The surface this nanobody covered in the models lay near the N-terminus of its target, the bacterial leucyl/phenylalanyl-tRNA--protein transferase. It comprised a short polar stretch, a hydrophobic strand running into a glycine loop, and a neighboring segment bearing an arginine, a proline and a tryptophan. All the structures were computed, and every effect on binding came from a calculated assessment of the interface rather than from an experiment.

The target's sequence was: MPAAESATEEGLVAIGGALTVPRLREAYSRGLFPWSARPVTWWSPDPRAVFPLDGLRVSRRLAQKIRQQRYRVSVDEAFPAVIEACASQPRQGETTWITQPFQKAYAELHQAGAAHSLEIWGEDGSLVGGVYGVATGACFSGESMFHRRPDASKLALYHLVERLREKGFQLFDAQVLNPFTEQMGAVEISRSQFLALLRRAIAVDAGF

The nanobody started as: EVQLVESGGGLVQAGGSLRLSCVASGIITKDSVIAWYRQPPGNERDWVATIFKDYIEYADSVKGRFTVSRDNAKNTLYLQMNSLEPEDTATYYCWDMLRGIWGQGTLVTVSS

Computed backbone of the complex, before any changes:
Amino acid sequence: MPAAESATEEGLVAIGGALTVPRLREAYSRGLFPWSARPVTWWSPDPRAVFPLDGLRVSRRLAQKIRQQRYRVSVDEAFPAVIEACASQPRQGETTWITQPFQKAYAELHQAGAAHSLEIWGEDGSLVGGVYGVATGACFSGESMFHRRPDASKLALYHLVERLREKGFQLFDAQVLNPFTEQMGAVEISRSQFLALLRRAIAVDAGF
Amino acid sequence: EVQLVESGGGLVQAGGSLRLSCVASGIITKDSVIAWYRQPPGNERDWVATIFKDYIEYADSVKGRFTVSRDNAKNTLYLQMNSLEPEDTATYYCWDMLRGIWGQGTLVTVSS
């Protein structure tokens, strides 16, 4: 794998290679993440988005839903369903970066203990929201989230941050800033700052 | 503004060869990501090959038969297609991934 600093202006570092457990673990530990499967593309953007673990924005509406607790939270209960739900969300002009080969690779990463999911269940037992990502030492890289009811992805993100803090995580990698993550409190830092934080975080085994 | 123009398509018998060209009107650098796609009649576009810096990746269906090369002085990417089969019949497009620009396509017909 080339150095993350060799990325193009858009953040592309390399193409090709297989989506294997060893390669995915190596990539995340070096601040790289894959985006597609034909061919696989490997990215390290500058700037890089992160969630401050003490700076998640919780609106009054979201805070009310958290207090009401009309949902159930679980971890790693339905990883295949979570990633499939993320893959089937509507996307502008394209879709399917979370293709079947991608889902298979991350299911294998989950079986190896490095990829994790957090689930939001409605009172009727249906899966209404969730998030998945990759834990590398004390860094959690949030990959994608979905919702099937209003605010369910925000609930997933809130409970994910609470778990990350509880488990002693030091870095929450959001990869690329978008309107949703910005609304929730993600900020941009330079690639070099991110890589420095990552090197410190991976030296600590936080345990998701 | 970059435009991509493919050429070199035509009719060829099975087992034959063709070389396609993709000429850019703008500057292609090592940081450009250029791909070949093909669209068989009545089907979706399917990935063929991608070049980025020193990386070249091929779809399994064309490995060993197709070769991508680049002539930076001419702003041209080539697709050398050997051992052509009827299932290689398609319109072939080049695509600049980072700019989101497609060429117009060039038709390749492989007869048995």

Residues were numbered sequentially along each chain, with no antibody numbering scheme. At the outset, the binder's CDR2 lay along the target's strand from L12 to I15, CDR1 reached the target's T8, and CDR3 met its E10 and W43. From the binder's framework, D46 formed a salt bridge with the target's R38, and W47 rested against R38 and P39. Each candidate was built on the best design so far, which we'll call the baseline, and compared with it.

We began with R99K in the binder's CDR3, where the arginine had no lasting contact with the target. Predicted affinity increased, and the mutation entered the baseline. The lysine made no lasting contact either, so the contacts offered no explanation for this exchange of one positive side chain for another.

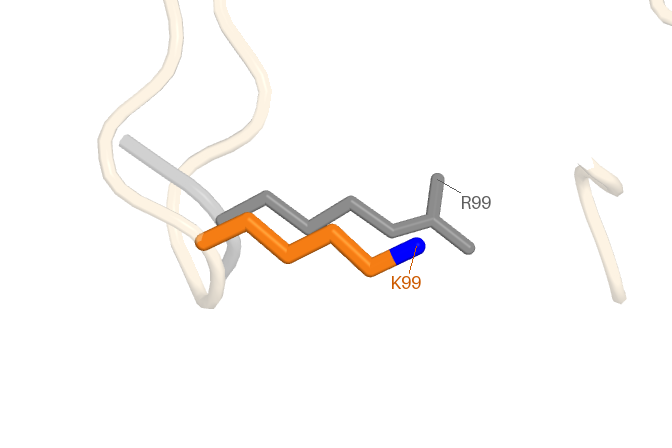
R99K, with no target residue near enough to draw; in the close-ups, the old side chain is gray, the new one orange and target residues blue. The close-ups each come from a single predicted structure, whose polar contacts are dashed; only those that persist from model to model count as bonds in the text.

K53R made the opposite exchange in CDR2, at a lysine that hydrogen-bonded to the backbone of the target's S6. The result was a predicted gain, and R53 was carried forward. The arginine bonded to the same backbone. Its guanidinium group offers more hydrogen-bond donors and a slightly longer reach, which may have made that bond easier to form with good geometry.

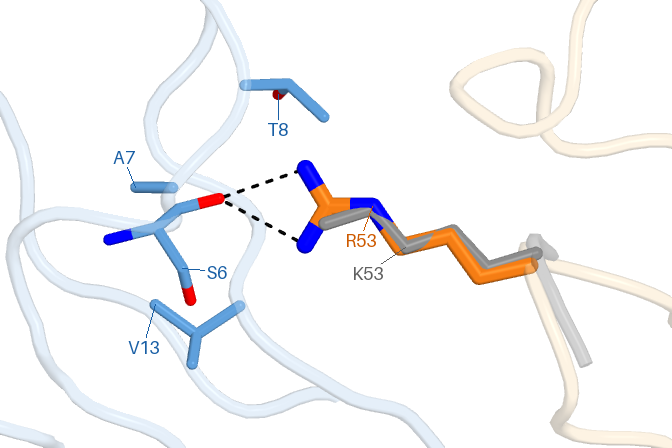
K53R beside the target's S6, A7, T8 and V13.

In CDR1, D31Q replaced an aspartate that rested against the target's T8. Predicted affinity decreased, so the aspartate stayed. The glutamine still touched T8, leaving no lost contact to blame. Removing the negative charge might have mattered, though that was only a guess.

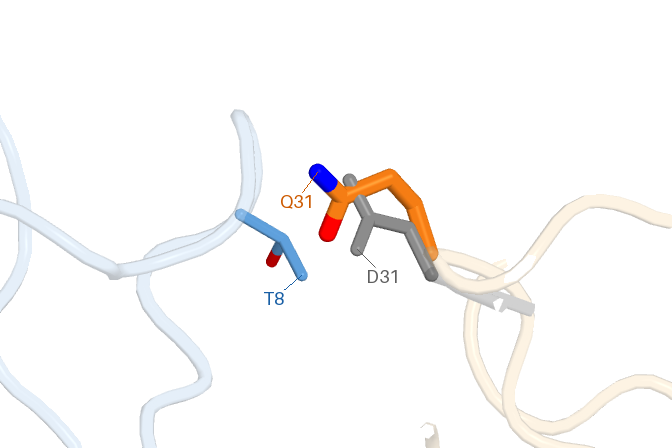
D31Q beside the target's T8.

T50L altered a CDR2 threonine that sat against the target's I15 and P39. It produced a large predicted loss and was dropped. The leucine kept both partners, but the surrounding interface rearranged. The binder's V33, Y55 and L98 picked up the target's I15, G16 and L12, respectively, while F52 lost the target's V13 and A14 and the salt bridge from D46 to R38 broke. A hydrophobic residue would seem natural between isoleucine and proline, but leucine's shape apparently fitted poorly in these surroundings and disturbed more valuable contacts.

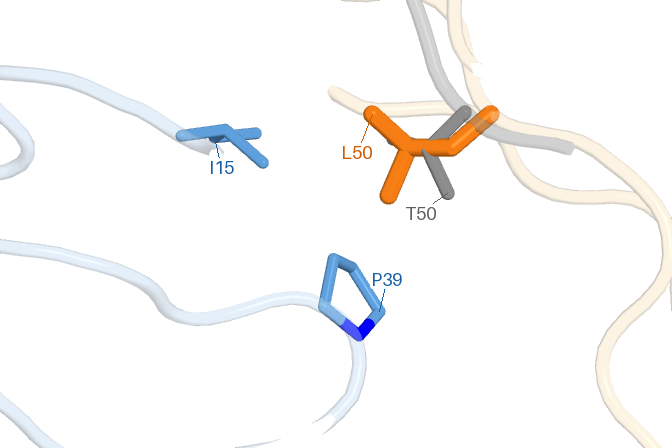
T50L with the target's I15 and P39.

Next came Y55I, also in CDR2, where the tyrosine lay against the target's A14 and I15. Predicted affinity was essentially unchanged, and the baseline kept its tyrosine. The isoleucine touched only I15, which suggested that the aromatic ring and its contact with A14 were dispensable.

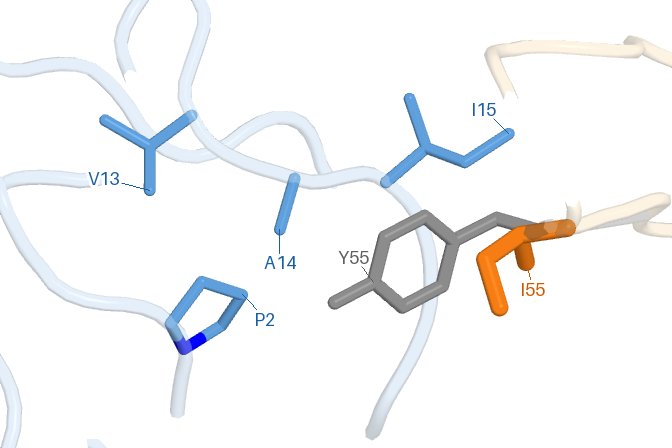
Y55I near the target's P2, V13, A14 and I15.

The candidate F52Y/R53Y changed two neighbors in CDR2. The phenylalanine had been nestled against the target's T8 and the strand from L12 to I15, and the arginine had supplied the bond to the backbone of S6. Predicted affinity fell sharply, and neither mutation was kept. The binder could no longer be placed on the target with confidence, so there were no new contacts to interpret. This candidate alone could not tell us which tyrosine was responsible.

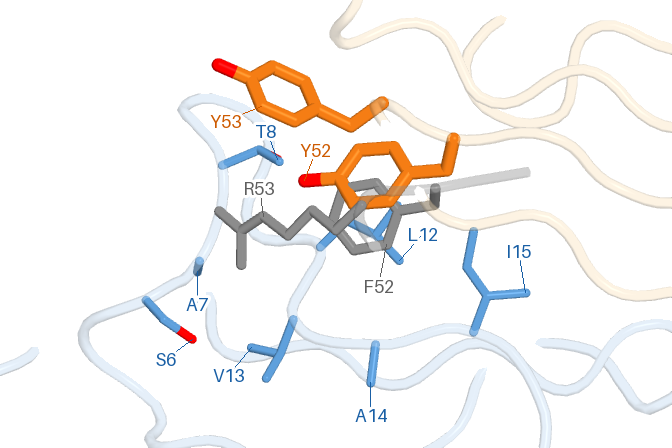
F52Y/R53Y with the target's S6, A7, T8 and L12 through I15.

F52Y was then tried alone, adding just a hydroxyl to the ring that contacted the target's T8 and L12 through I15. This too was a large predicted loss and was discarded. Again no reliable binding pose emerged, so F52Y was sufficient to account for the paired result, and the effect of R53Y remained unknown. The ring probably occupied a snug, largely nonpolar site with no room or hydrogen-bond partner for a hydroxyl.

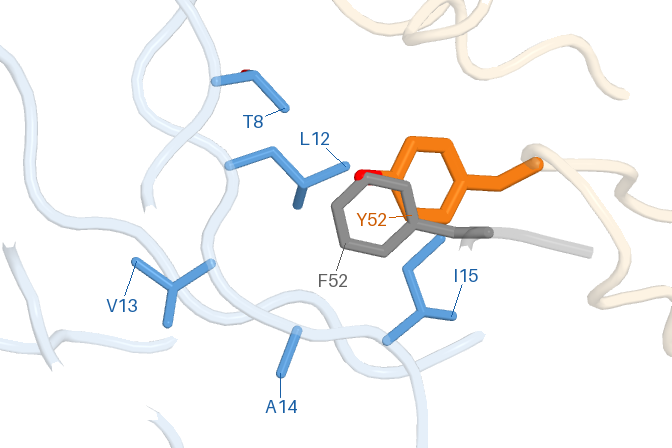
F52Y against the target's T8, L12, V13, A14 and I15.

Y55T returned to the binder's tyrosine over the target's A14 and I15. This time predicted affinity increased, and T55 joined the baseline. Like the isoleucine before it, threonine touched only I15, so the contacts did not distinguish them. Both branch at the beta carbon, but threonine is smaller and carries a hydroxyl. It may have suited a partly exposed position, meeting I15 while showing a polar face to water.

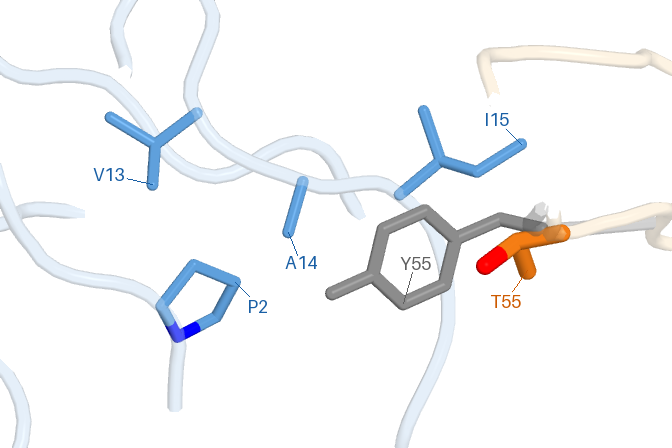
Y55T near the target's P2, V13, A14 and I15.

V33T/F52V paired a CDR1 mutation with one in CDR2. In the current baseline, V33 touched the target's L12, and F52 still covered T8 and the strand. A steep predicted loss followed, and the pair was set aside. The modelling found no trustworthy placement for the binder. Both mutations removed hydrophobic surface near L12, a plausible cause, although their shares could not be separated here.

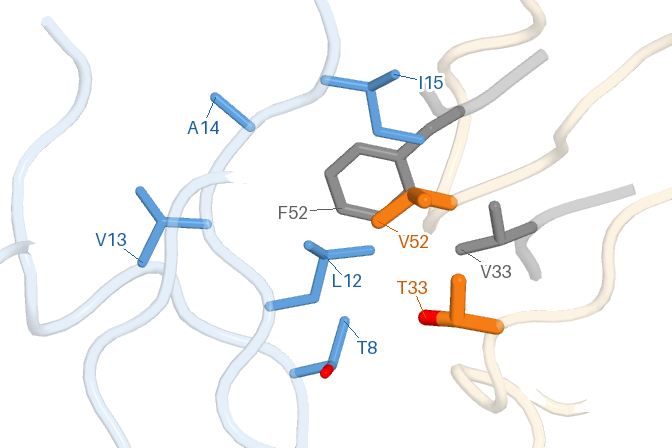
V33T/F52V with the target's T8, L12, V13, A14 and I15.

With R53H, a histidine took the place of the arginine bonded to the target's S6 backbone. Predicted affinity went down, and the arginine remained. The histidine made no persistent contact with the target. Lysine and arginine had both reached S6, so the likely requirement was a long, flexible hydrogen-bond donor, perhaps helped by a positive charge. Histidine is shorter and usually neutral.

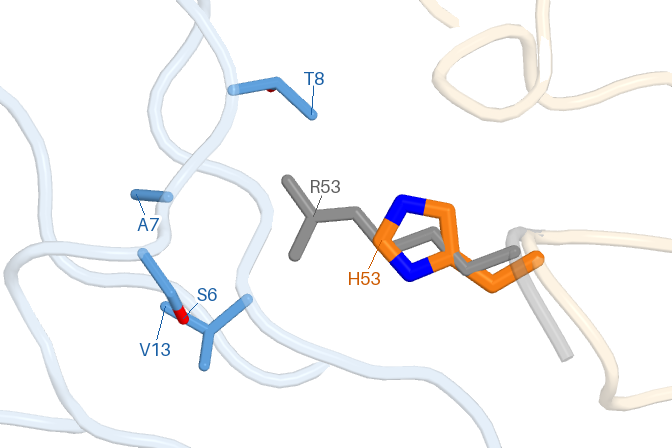
R53H beside the target's S6, A7, T8 and V13.

F52V by itself exchanged the ring lying on the target's T8 and L12 through I15 for a small branched side chain. The predicted loss was large, and F52 stayed. The binder shifted its pose, with the valine now against I15 and P39. The binder's D31 gained a hydrogen bond to T8 and a contact with L12, and V33 moved from L12 to W43. Meanwhile, D46 lost its salt bridge to R38 and W47 came off P39. Together with the tyrosine result, this suggested that phenylalanine's close fit set the position of the whole binder.

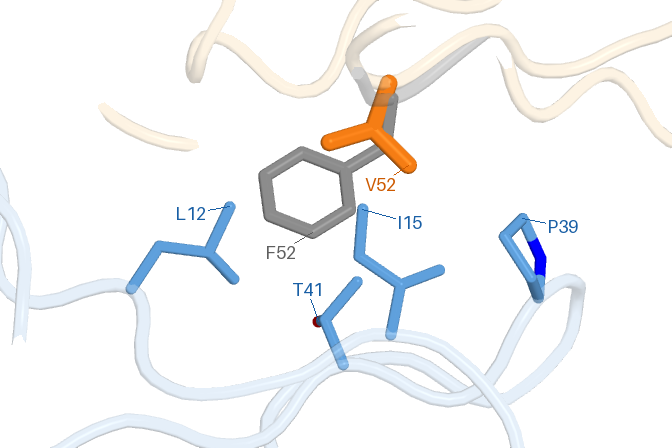
F52V, with the old binder laid onto the new pose, among the target's L12, I15, P39 and T41.

D31E lengthened the binder's aspartate beside the target's T8 while preserving its charge. Predicted affinity held roughly steady, and the mutation was not adopted. The glutamate only grazed T8. Since glutamine had kept that contact and fared worse, charge may have counted for more here than touching T8, although no salt bridge was seen.

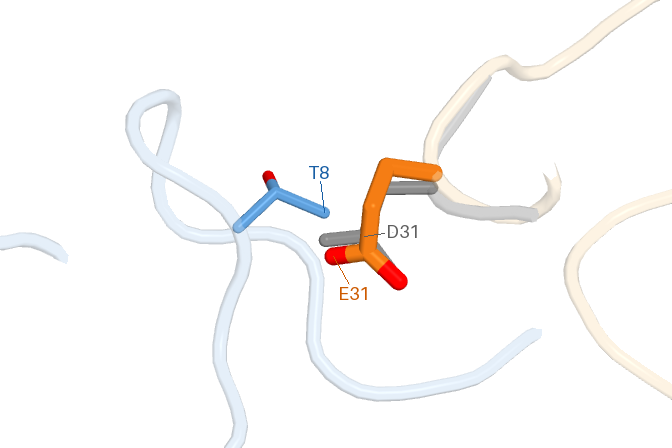
D31E beside the target's T8.

E57T shortened and neutralized a CDR2 glutamate that lay across the target's I15, G16 and P39. It brought a predicted loss and was left behind. The threonine retained only I15. It was probably too short to span the gap to the glycine loop and the proline, and the missing charge may also have contributed.

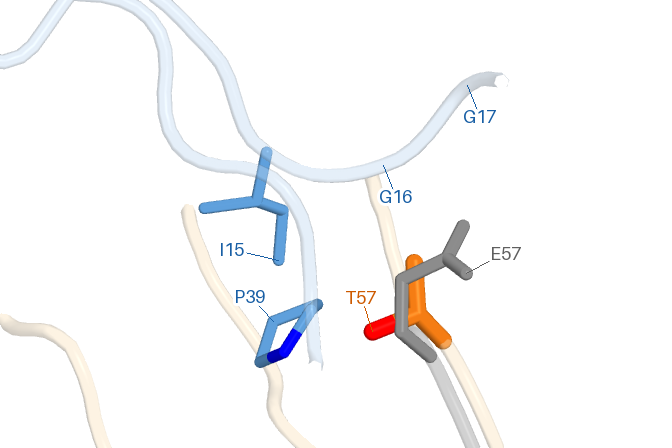
E57T with the target's I15, G16, G17 and P39.

Back in CDR1, K30R changed a lysine that had no consistent partner on the target. There was no appreciable change in predicted affinity, so K30 stayed. The arginine found no partner either, as might be expected for a conservative mutation away from the contact surface.

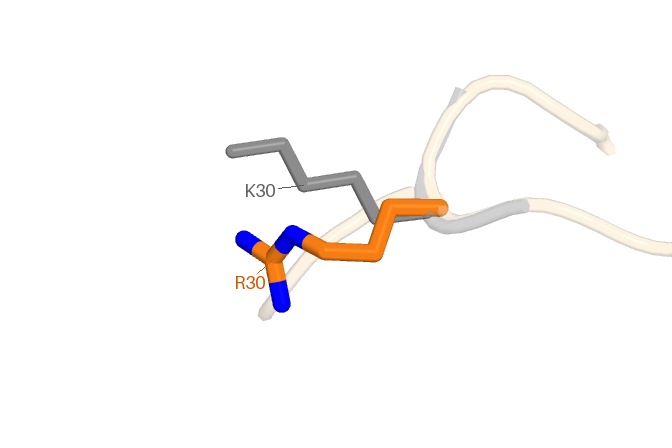
K30R, with no target residue near enough to draw.

E57D/L98F combined a shorter acid in CDR2 with an aromatic residue in CDR3. The binder's E57 had touched the target's I15, G16 and P39, and its L98 had touched E10 and W43. Predicted affinity came out about level, and the baseline was unchanged. The aspartate kept G16 and P39 but gave up I15. The phenylalanine kept the leucine's partners and added L12, which the binder's V33 ceased to touch. Each mutation may have been harmless, or their effects may have cancelled.

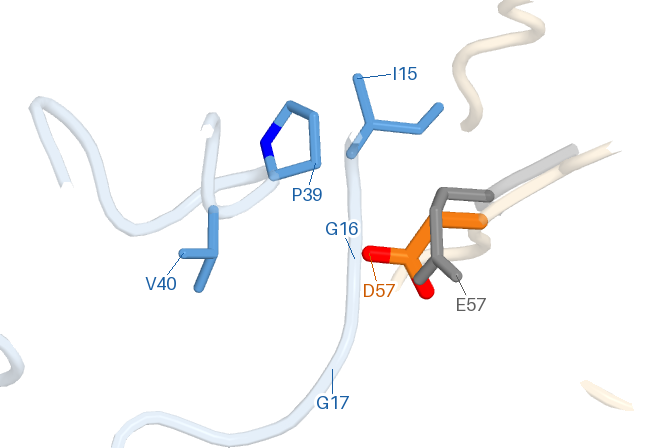
E57D with the target's I15, G16, G17, P39 and V40.

V33A/T50I trimmed the binder's valine against the target's L12 and enlarged its threonine against I15 and P39. Predicted affinity rose, and both mutations went into the baseline. The alanine barely brushed L12, while the isoleucine held I15 and P39. The binder's L98 now also reached T8 and L12, and E57 lost P39.

Why might this pair have gained in the predictions when T50L had lost so much? Isoleucine preserves threonine's beta branch while adding nonpolar surface, whereas leucine branches farther out. The smaller residue at 33 may also have made room for it, or for L98. Neither mutation was tried alone, so the credit belonged to the pair.

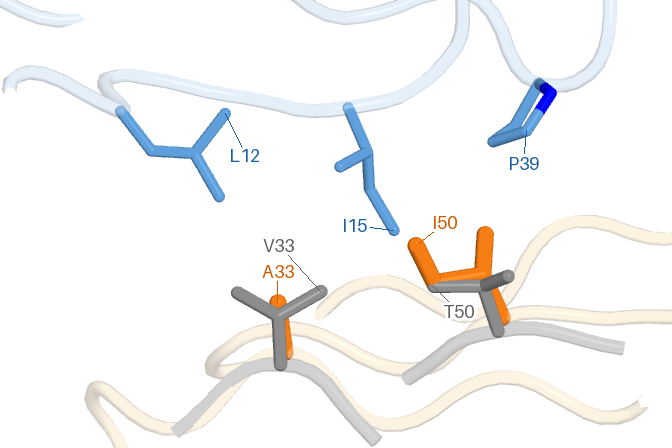
V33A/T50I with the target's L12, I15 and P39.

D31E was tried again on this new baseline, where the aspartate still rested on the target's T8. Once more predicted affinity hardly moved, and D31 was retained. The glutamate again made only glancing contact with T8, and the binder's F52 lost V13 at no evident cost. Either acid seemed acceptable in both backgrounds.

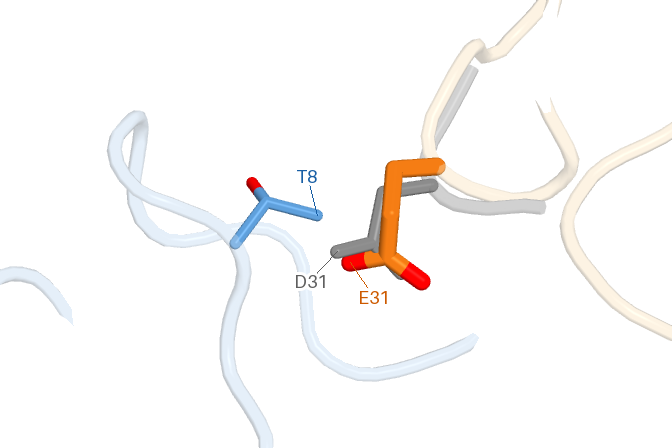
D31E beside the target's T8.

D31S/L98N put small polar residues at two binder positions. D31 had contacted the target's T8, and L98 had lain against T8, E10, L12 and W43. The outcome was a predicted loss, and the pair was not kept. The serine scarcely touched T8. The asparagine hydrogen-bonded to T8 and E10 and stayed packed against E10, but left L12 and W43. The binder's R53 also gained a hydrogen bond to the backbone of V13. New hydrogen bonds must compete with water, and these perhaps failed to repay the lost hydrophobic packing. The removal of the charge at 31 could equally have been responsible.

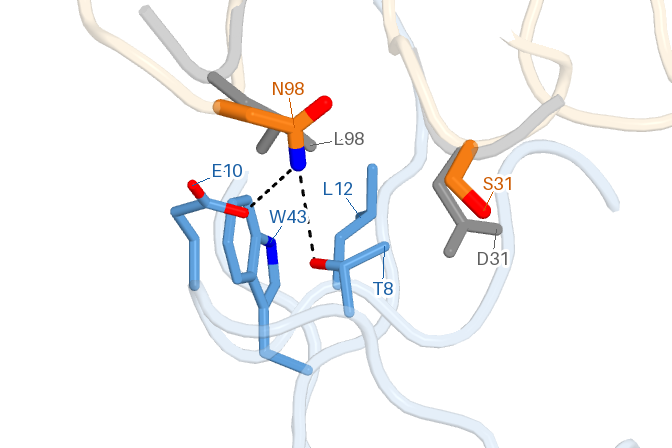
D31S/L98N with the target's T8, E10, L12 and W43.

The best design overall was therefore V33A/T50I/K53R/Y55T/R99K. It showed a large predicted gain over the starting nanobody, and its interface was modelled with confidence.

Its sequence was: EVQLVESGGGLVQAGGSLRLSCVASGIITKDSAIAWYRQPPGNERDWVAIIFRDTIEYADSVKGRFTVSRDNAKNTLYLQMNSLEPEDTATYYCWDMLKGIWGQGTLVTVSS

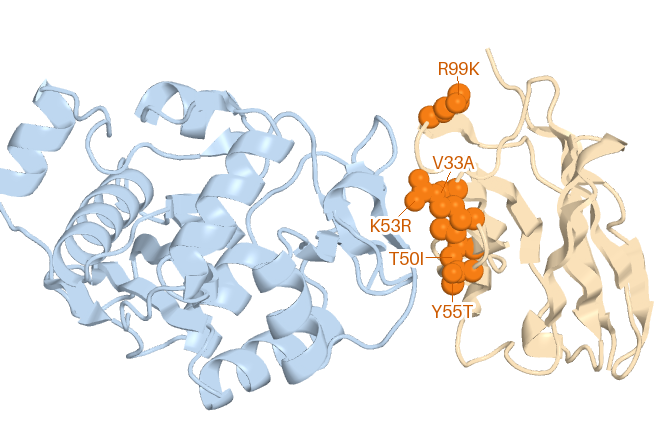
The final complex, with the target in pale blue, the binder in pale orange and the side chains that differ from the start as orange spheres.

So what did this target want from a binder? Above all, the predictions favored phenylalanine at binder position 52, covering the target's T8 and the strand from L12 to I15. Around it they favored a long, positive donor at 53, preferably arginine, for the S6 backbone, and threonine at 55 against I15. Isoleucine at 50, paired with alanine at 33, suited I15 and P39. An acid was preferred at 31 and, more tentatively, at 57, along with a hydrophobic residue at 98 toward L12 and W43. Lysine at 99 was favored for reasons the contacts did not reveal.

The binder's D46, W47 and M97 were never varied, but they completed the modelled interface: the acid paired with the target's R38, the tryptophan lay on R38 and P39, and the methionine met T41 and W43. The predictions argued most strongly against tyrosine or valine at 52 and against leucine at 50, at least with valine at 33. They also disfavored histidine at 53, glutamine at 31, threonine at 57, and the combination of serine at 31 with asparagine at 98.